Replacements in a nanobody against a Corallococcus WGR domain-containing protein

The target is a WGR domain-containing protein from Corallococcus, possibly a single domain of it: MSHFLANEALRSVVLYHPKPTEGWRYAVYTRKGGILDGRLLDSTPSTSFDEAQARMEQKLVELFGRPSTLRWEETSPGWWTGEALDGEA

The binder starts as this nanobody, numbered sequentially along its chain: QVQLVESGGGVVQTGDSLMLSCTVSGHISSSSIVGWFRQTPRKQREFVAAIYLGDGIRIYGNSVKGRFTVSRDNAKNMVYLRMNSLKPEDTAVYFCAVADRVKSAKMSTDEVKYWGQGTQVTVSS

Structure prediction before any mutation:
């Protein structure tokens, strides 16, 4: 299923490990208050943030149909927040 | 032919938890989305939460932020709604719903292909 968020605007993404023994999960927040979450498939506990970030940004292209520009910050150990920069449609 | 049967509704108190189940009978696409709406008298059905059967992506409505979790058991053809920290405002008839696709971070009633008959949840003050 491709681009089902094409008419939505990204607000932010949270990227995290639910447990030290599991791969990465994500939560996507839209400007109109939509919330969705899922797993980064094929990620493992050893997958680095840099790789998880790249996979997440690719997933956002699949969901929204366009690239996103994000400012990432580790908001607590193992928890990262990417905030969408102005200019996203 | 697809049939949706909800169960697990009832009367609970503010702050309680409750889990609803939806049994899906018949054949639906592995890429279908199964979800929950709720309705109070004289209002339109409100989207609550849904899950994609294929990749397990979950989507949630604004009014249930962080309190409700949707999940599935594909082997049993079941979808669940776990409701925590229930409030009187959550009192409604809850409907299971199936769509083949959605066009946003929520399911709209126009996208729903099959509805269940509903189960009542009543949250006392």
């Amino acid at each position: 299923m491709s681009h089902f968020l094409a008419n939505e605007a990204l607000r932010s993404v949270v990227l995290y490990h639910p447990k030290p023994t599991e791969g990465w999960r994500y939560a996507v927040y839209t400007r109109k208050g939509g919330i969705l979450d899922g797993r980064l498939l094929d990620s493992t506990p050893s997958t680095s943030f840099d790789e998880a970030q790249a996979r997440m940004e690719q997933k956002l292209v699949e969901l929204f149909g366009r690239p996103s520009t994000l400012r990432w910050e580790e908001t607590s150990p193992g928890w990262w927040t990417g905030e969408a920069l102005d200019g996203e449609a | 032919q697809v049939q949706l049967v909800e169960s697990g509704g009832g009367v609970v108190q503010t702050g309680d938890s409750l889990m609803l189940s939806c049994t899906v009978s018949g054949h639906i696409s592995s890429s279908s989305i199964v979800g929950w709406f709720r309705q109070t008298p004289r209002k339109q059905r409100e989207f609550v939460a849904a899950i994609y059967l294929g990749d397990g992506i979950r989507i949630y409505g604004n009014s249930v932020k962080g309190r409700f979790t949707v999940s599935r058991d594909n082997a049993k053809n079941m979808v669940y709604l776990r409701m925590n920290s229930l409030k009187p405002e959550d009192t409604a008839v809850y409907f299971c719903a199936v769509a083949d696709r959605v066009k946003s971070a929520k399911m709209s009633t126009d996208e729903v292909k099959y509805w269940g008959q509903g189960t009542q949840v009543t949250v006392s003050s």

The structures and effects we discuss are computed, not measured, and real binding may differ.

Step 1. We begin with S104P, and predicted binding goes sharply downward. Ser104, in the binder's CDR3, makes a backbone-to-backbone hydrogen bond with Phe4, in a loop of the target. With proline, no reliable bound arrangement emerges. Proline stiffens a backbone and lacks an amide hydrogen, but this replacement alone cannot separate those effects from the loss of serine's side chain.

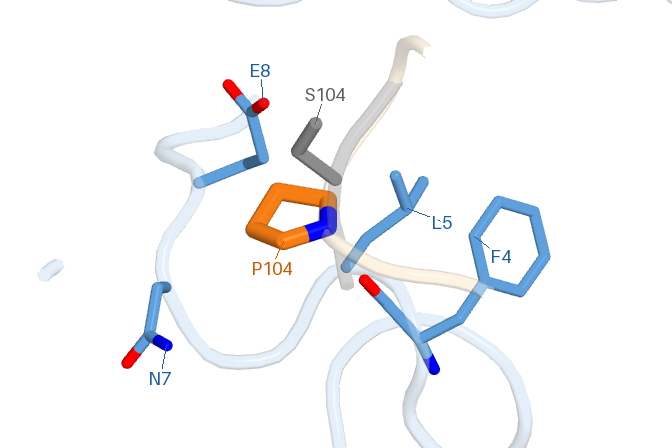
S104P, overlaid on the parent's pose near target Phe4, Leu5, Asn7 and Glu8, with the old side chain gray, the new one orange and target residues blue. In every panel, a dashed line is a polar contact in that particular model; the text counts only contacts that most of the models share.

Step 2. I59V, compared with the parent sequence, produces much looser predicted binding. The binder's Ile59, in CDR2, rests against Leu36 on a target strand. Valine is just one carbon shorter, yet the complex becomes uncertain, suggesting that the fit of this hydrophobic pair matters.

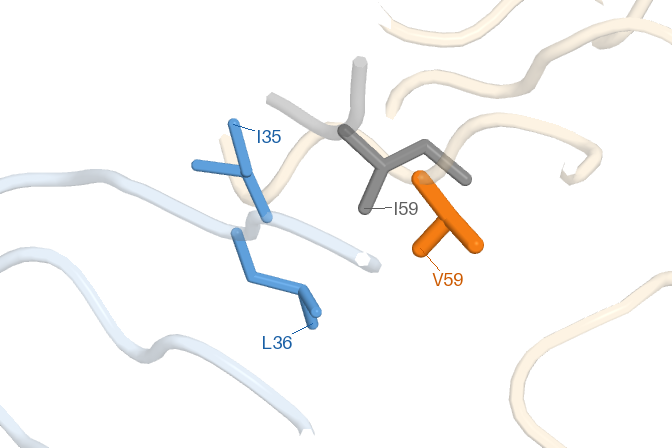
I59V beside target Ile35 and Leu36.

Step 3. The S31G variant is expected to keep roughly the parent's affinity. Neither serine nor glycine at this CDR1 position makes lasting contact with the target, so there is apparently little to lose. We stay with the starting sequence.

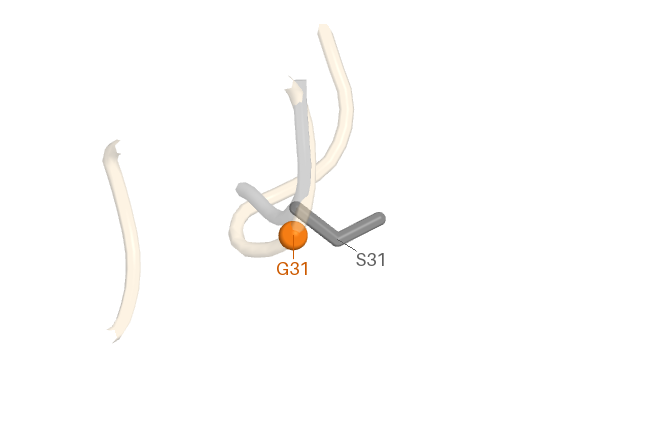
S31G, with no target residue near enough to be drawn.

Step 4. With S104A, predicted binding falls steeply, and the binder can no longer be placed with any certainty. Alanine could still make the backbone hydrogen bond to target Phe4, since it removes only the hydroxyl. Perhaps that hydroxyl helps shape CDR3, though the contacts do not show it.

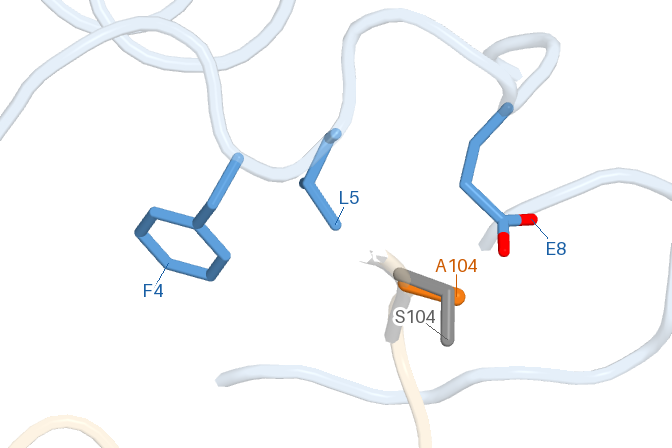
S104A near target Phe4, Leu5 and Glu8.

Step 5. S104D gives far weaker computed binding than the parent sequence. Again there is no dependable complex in which to look for the bond to target Phe4. Aspartate is polar like serine, but larger and charged, so polarity alone does not seem to be enough.

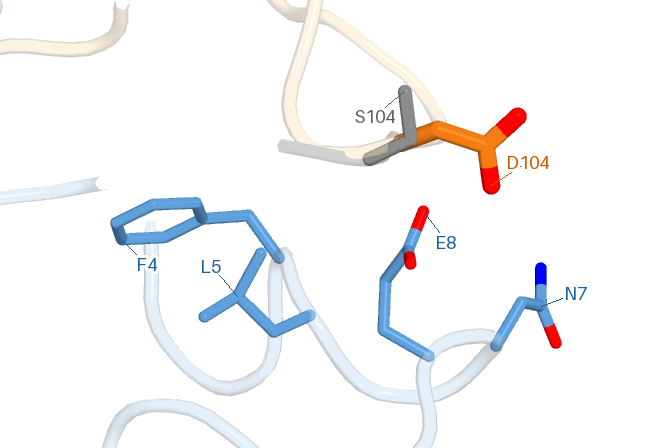
S104D among target Phe4, Leu5, Asn7 and Glu8.

Step 6. The variant combining I57M, I59Q and S104R is predicted to lose a great deal of affinity. In the parent, both CDR2 isoleucines lean on target Leu36, while Ser104 bonds to target Phe4. The variant has no trustworthy placement, and we cannot divide the blame among three simultaneous replacements.

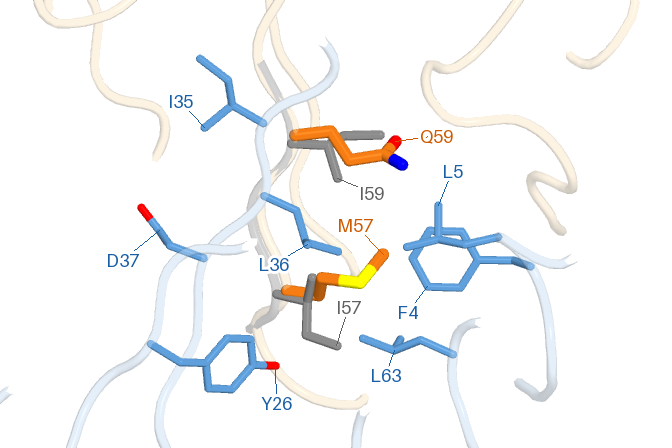
I57M and I59Q, overlaid on the parent's pose, with target Phe4, Leu5, Tyr26, Ile35, Leu36, Asp37 and Leu63.

Step 7. For Y52W, the direction of predicted binding is upward. Tyr52, in the binder's CDR2, lies against target Phe4, and tryptophan keeps that aromatic partnership. Its broader ring system may offer a better nonpolar surface, or shedding tyrosine's hydroxyl may help. This variant becomes the parent sequence.

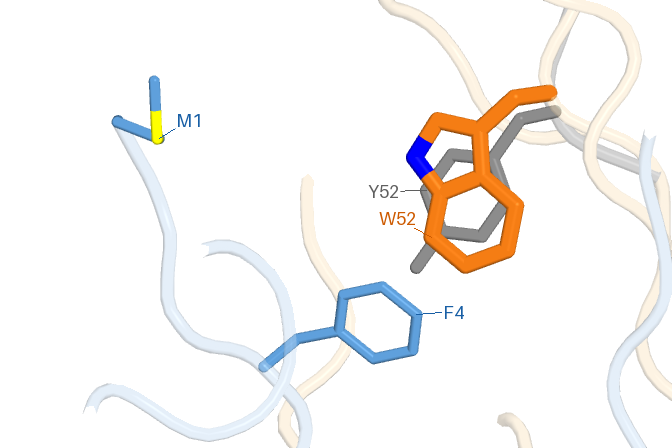
Y52W next to target Met1 and Phe4.

Step 8. I57M, set against this new parent, produces tighter modelled binding. The binder's Ile57 sits on target Leu36, whereas methionine reaches Phe4 and Leu63, the latter in a target helix. A flexible, unbranched side chain seems suited to linking these hydrophobic groups, even though the binder's Ala105 loses its packing against target Gly34. We carry I57M forward, and its benefit here points toward the other replacements in step 6.

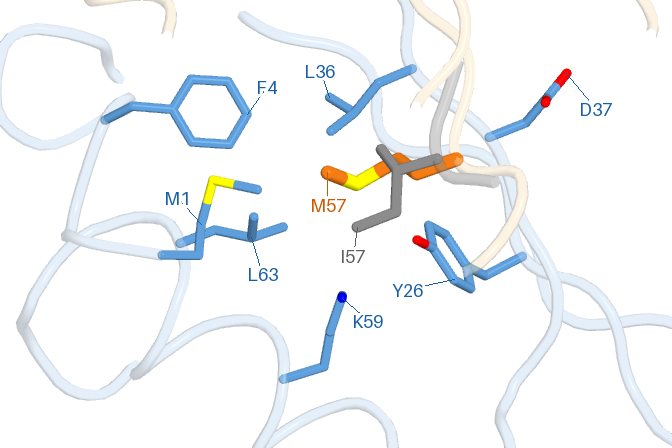
I57M with target Met1, Phe4, Tyr26, Leu36, Asp37, Lys59 and Leu63.

Step 9. The R58T variant is expected to lose much of its affinity. Arg58, in the binder's CDR2, engages Asp37 on a target strand through packing, a backbone-to-backbone hydrogen bond and a salt bridge. Threonine is short and neutral, and leaves the complex poorly defined. Arginine's pairing with the acid probably outweighs any repulsion from nearby target Arg25.

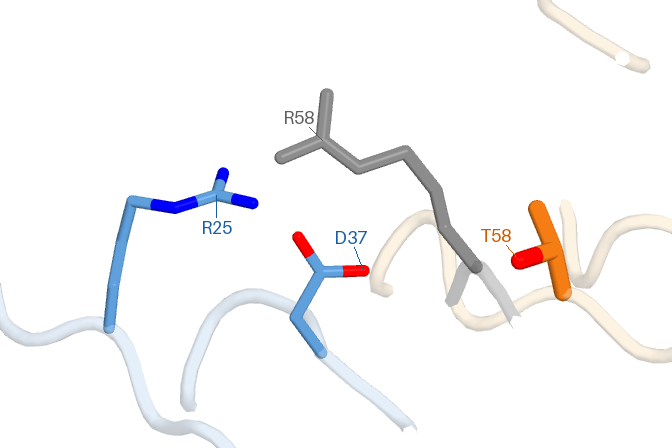
R58T beside target Arg25 and Asp37.

Step 10. D55F sends predicted binding sharply downward. In the current parent, Asp55 of CDR2 forms a salt bridge with Lys59 on a target helix. Phenylalanine cannot pair with that positive charge, which may be why no convincing complex appears.

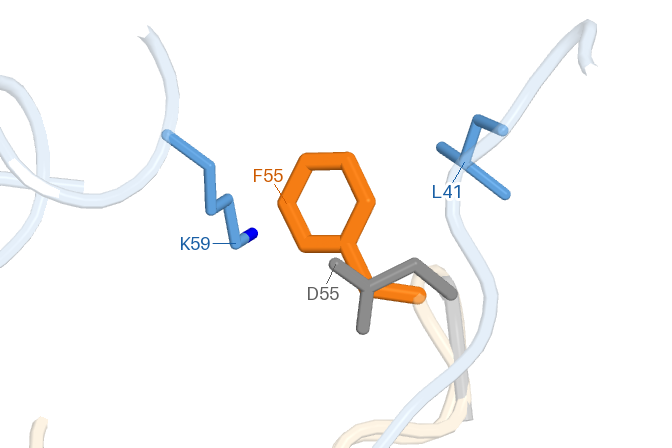
D55F, overlaid on the parent's pose, near target Leu41 and Lys59.

Step 11. D55W, compared with the parent sequence, produces far looser computed binding. Tryptophan also gives up the salt bridge to target Lys59, and the binder's position is again unresolved. Extra aromatic surface appears to be no substitute for the negative charge.

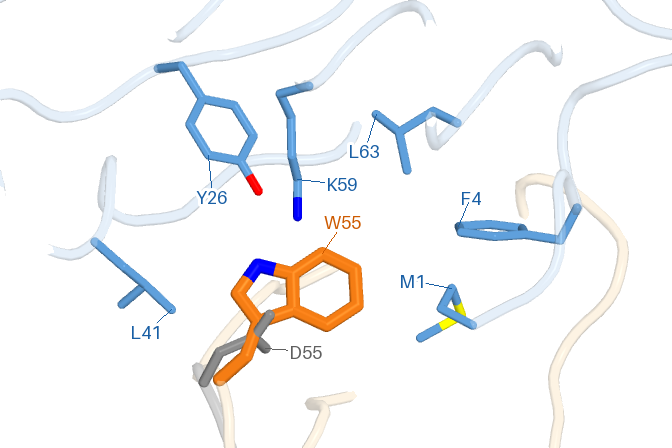
D55W, overlaid on the parent's pose, with target Met1, Phe4, Tyr26, Leu41, Lys59 and Leu63.

Step 12. The S104Y variant is predicted to give up considerable affinity. In this parent, Ser104 only grazes target Phe4, Leu5 and Glu8. Tyrosine brushes Phe4 and Asn7, while the neighboring binder residue, Ala105, loses its backbone hydrogen bond to target Glu8. Replacing serine may disturb how this part of CDR3 sits.

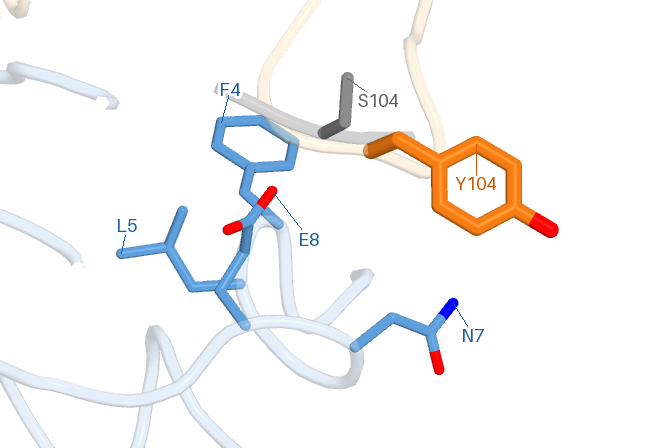
S104Y near target Phe4, Leu5, Asn7 and Glu8.

Step 13. With S104F, predicted binding drops a long way. Phenylalanine trades serine's light contacts for a backbone bond to target Phe4 and packing against target Asn7. The binder's Ala105 now rests on target Glu8 but no longer hydrogen bonds to it. Added contacts, then, need not mean a better design, and both aromatic replacements here cost the same hydrogen bond.

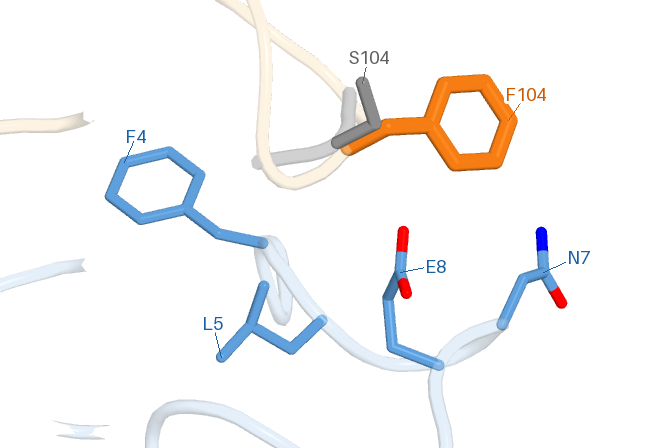
S104F near target Phe4, Leu5, Asn7 and Glu8.

Step 14. W52F, G54S and K103S together produce tighter predicted binding than the parent sequence. The binder's Trp52 by now touches target Met1 and Phe4, and phenylalanine keeps only Phe4. Position 54 in CDR2 has no persistent target contact before or after, and position 103 in CDR3 skims Phe4 as either lysine or serine. The contacts do not explain the gain, and no single replacement can claim it. All three enter the parent sequence.

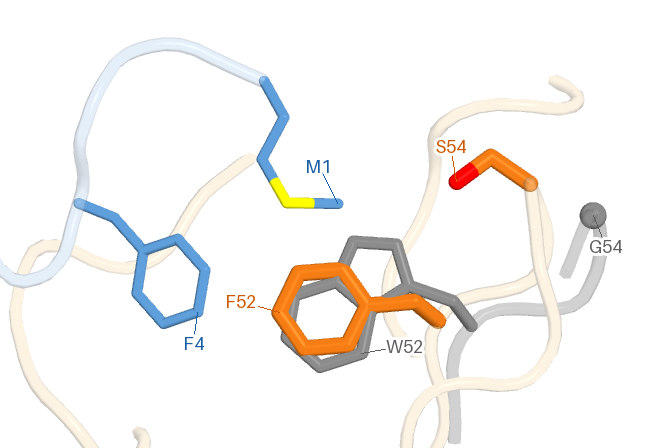
W52F and G54S with target Met1 and Phe4.

Step 15. The variant carrying D55E, S103N and S104I is expected to lose affinity heavily. Glutamate retains the salt bridge to target Lys59, and asparagine, like serine, just reaches target Phe4. The binder's Ser104 bonds to the Phe4 backbone in this parent, whereas isoleucine makes only glancing contact with target Phe4, Leu5 and Glu8. Earlier steps make S104I a suspect, but it is not isolated here.

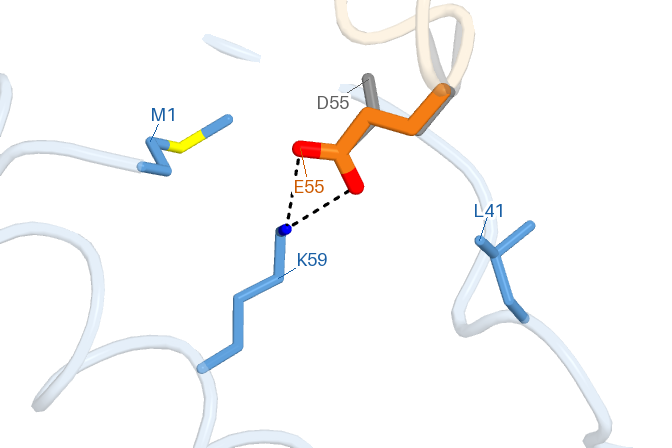
D55E with target Met1, Leu41 and Lys59.

Step 16. For I59V in the current parent, predicted binding heads steeply downward. Valine keeps isoleucine's contact with target Leu36 and adds Phe4. Elsewhere in the binder, Met57 gains Leu36, Asn62 hydrogen bonds to the backbone of target Lys32, and Ala105 swaps its bond to Glu8 for one to the Phe4 backbone. The shorter side chain seems to let the interface shift into a less favorable fit, consistent with step 2.

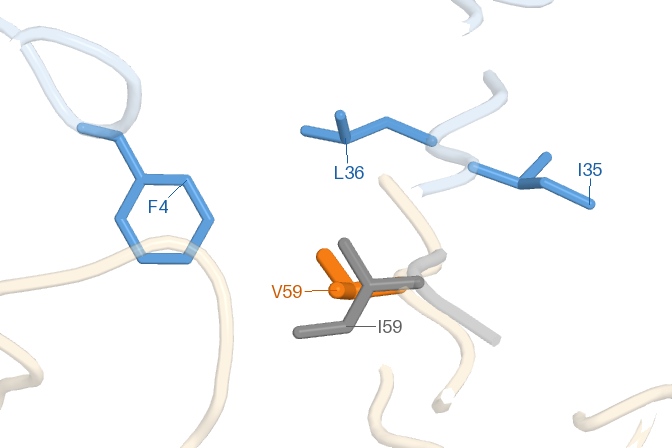
I59V beside target Phe4, Ile35 and Leu36.

Step 17. D55E alone gives modelled binding about equivalent to the parent's. Both acids form the salt bridge with target Lys59, so charge appears to matter more than exact length. The loss in step 15 therefore more likely involves the CDR3 replacements. The parent keeps Asp55.

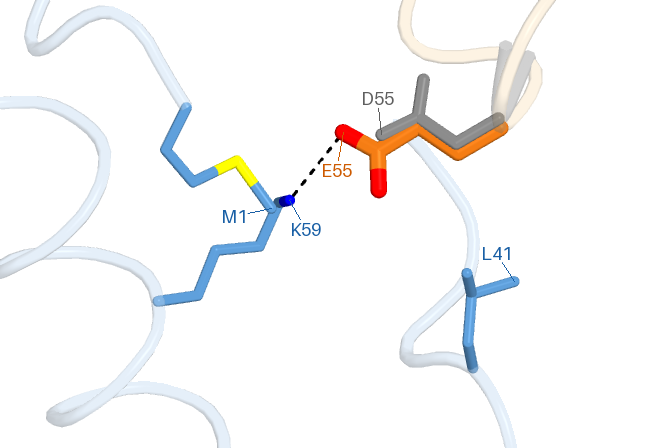
D55E on its own, near target Met1, Leu41 and Lys59.

Step 18. The R101K variant is predicted to hold about the same affinity. Arginine at this CDR3 position lightly touches target Ser2, and lysine lightly touches target Met1. With the charge preserved and the contact marginal, little seems to change, and the parent keeps Arg101.

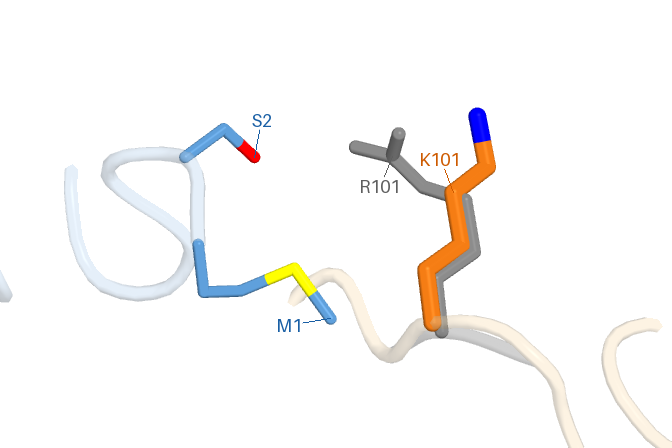
R101K near target Met1 and Ser2.

The best design is the one from step 14, which differs from the start by Y52F, G54S, I57M and K103S. It is predicted to bind far better than the starting nanobody, through a confidently modelled interface. Here is its sequence: QVQLVESGGGVVQTGDSLMLSCTVSGHISSSSIVGWFRQTPRKQREFVAAIFLSDGMRIYGNSVKGRFTVSRDNAKNMVYLRMNSLKPEDTAVYFCAVADRVSSAKMSTDEVKYWGQGTQVTVSS

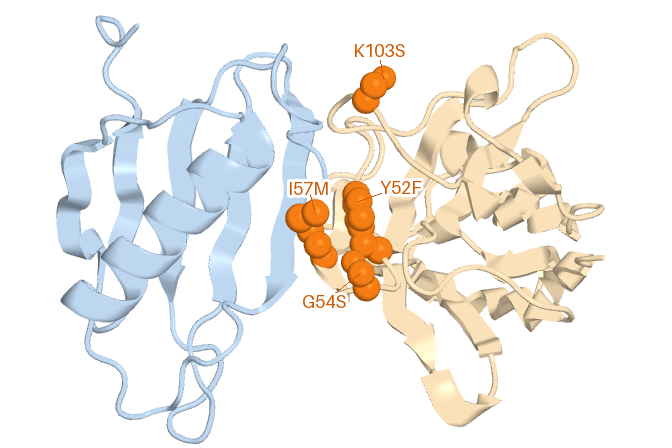
The whole final complex, with the target pale blue, the binder pale orange and side chains that differ from the start as orange spheres.

So what does this target want? The predictions favor a nonpolar surface around its Phe4, supplied by the binder's Phe52, Met57 and Val102. Position 52 is aromatic in every design we see, and flexible Met57 also reaches target Leu63. Along the target's strand, they favor the binder's Ile59 against Leu36 and Arg58 paired with Asp37. The framework residues Tyr60 and Lys65, never replaced here, hold target Ile35 by a backbone hydrogen bond and by packing, respectively. Binder position 55 calls for an acid, either aspartate or glutamate, facing target Lys59.

In CDR3, the predictions favor serine at 104, bonded to the backbone of target Phe4, with the backbone of Ala105 bonded to target Glu8. They weigh against shortening the binder's Ile59 to valine, trading Arg58 for threonine or putting an aromatic ring at 55. They also weigh against replacing Ser104, where every alternative examined, small or large, comes with a steep predicted loss.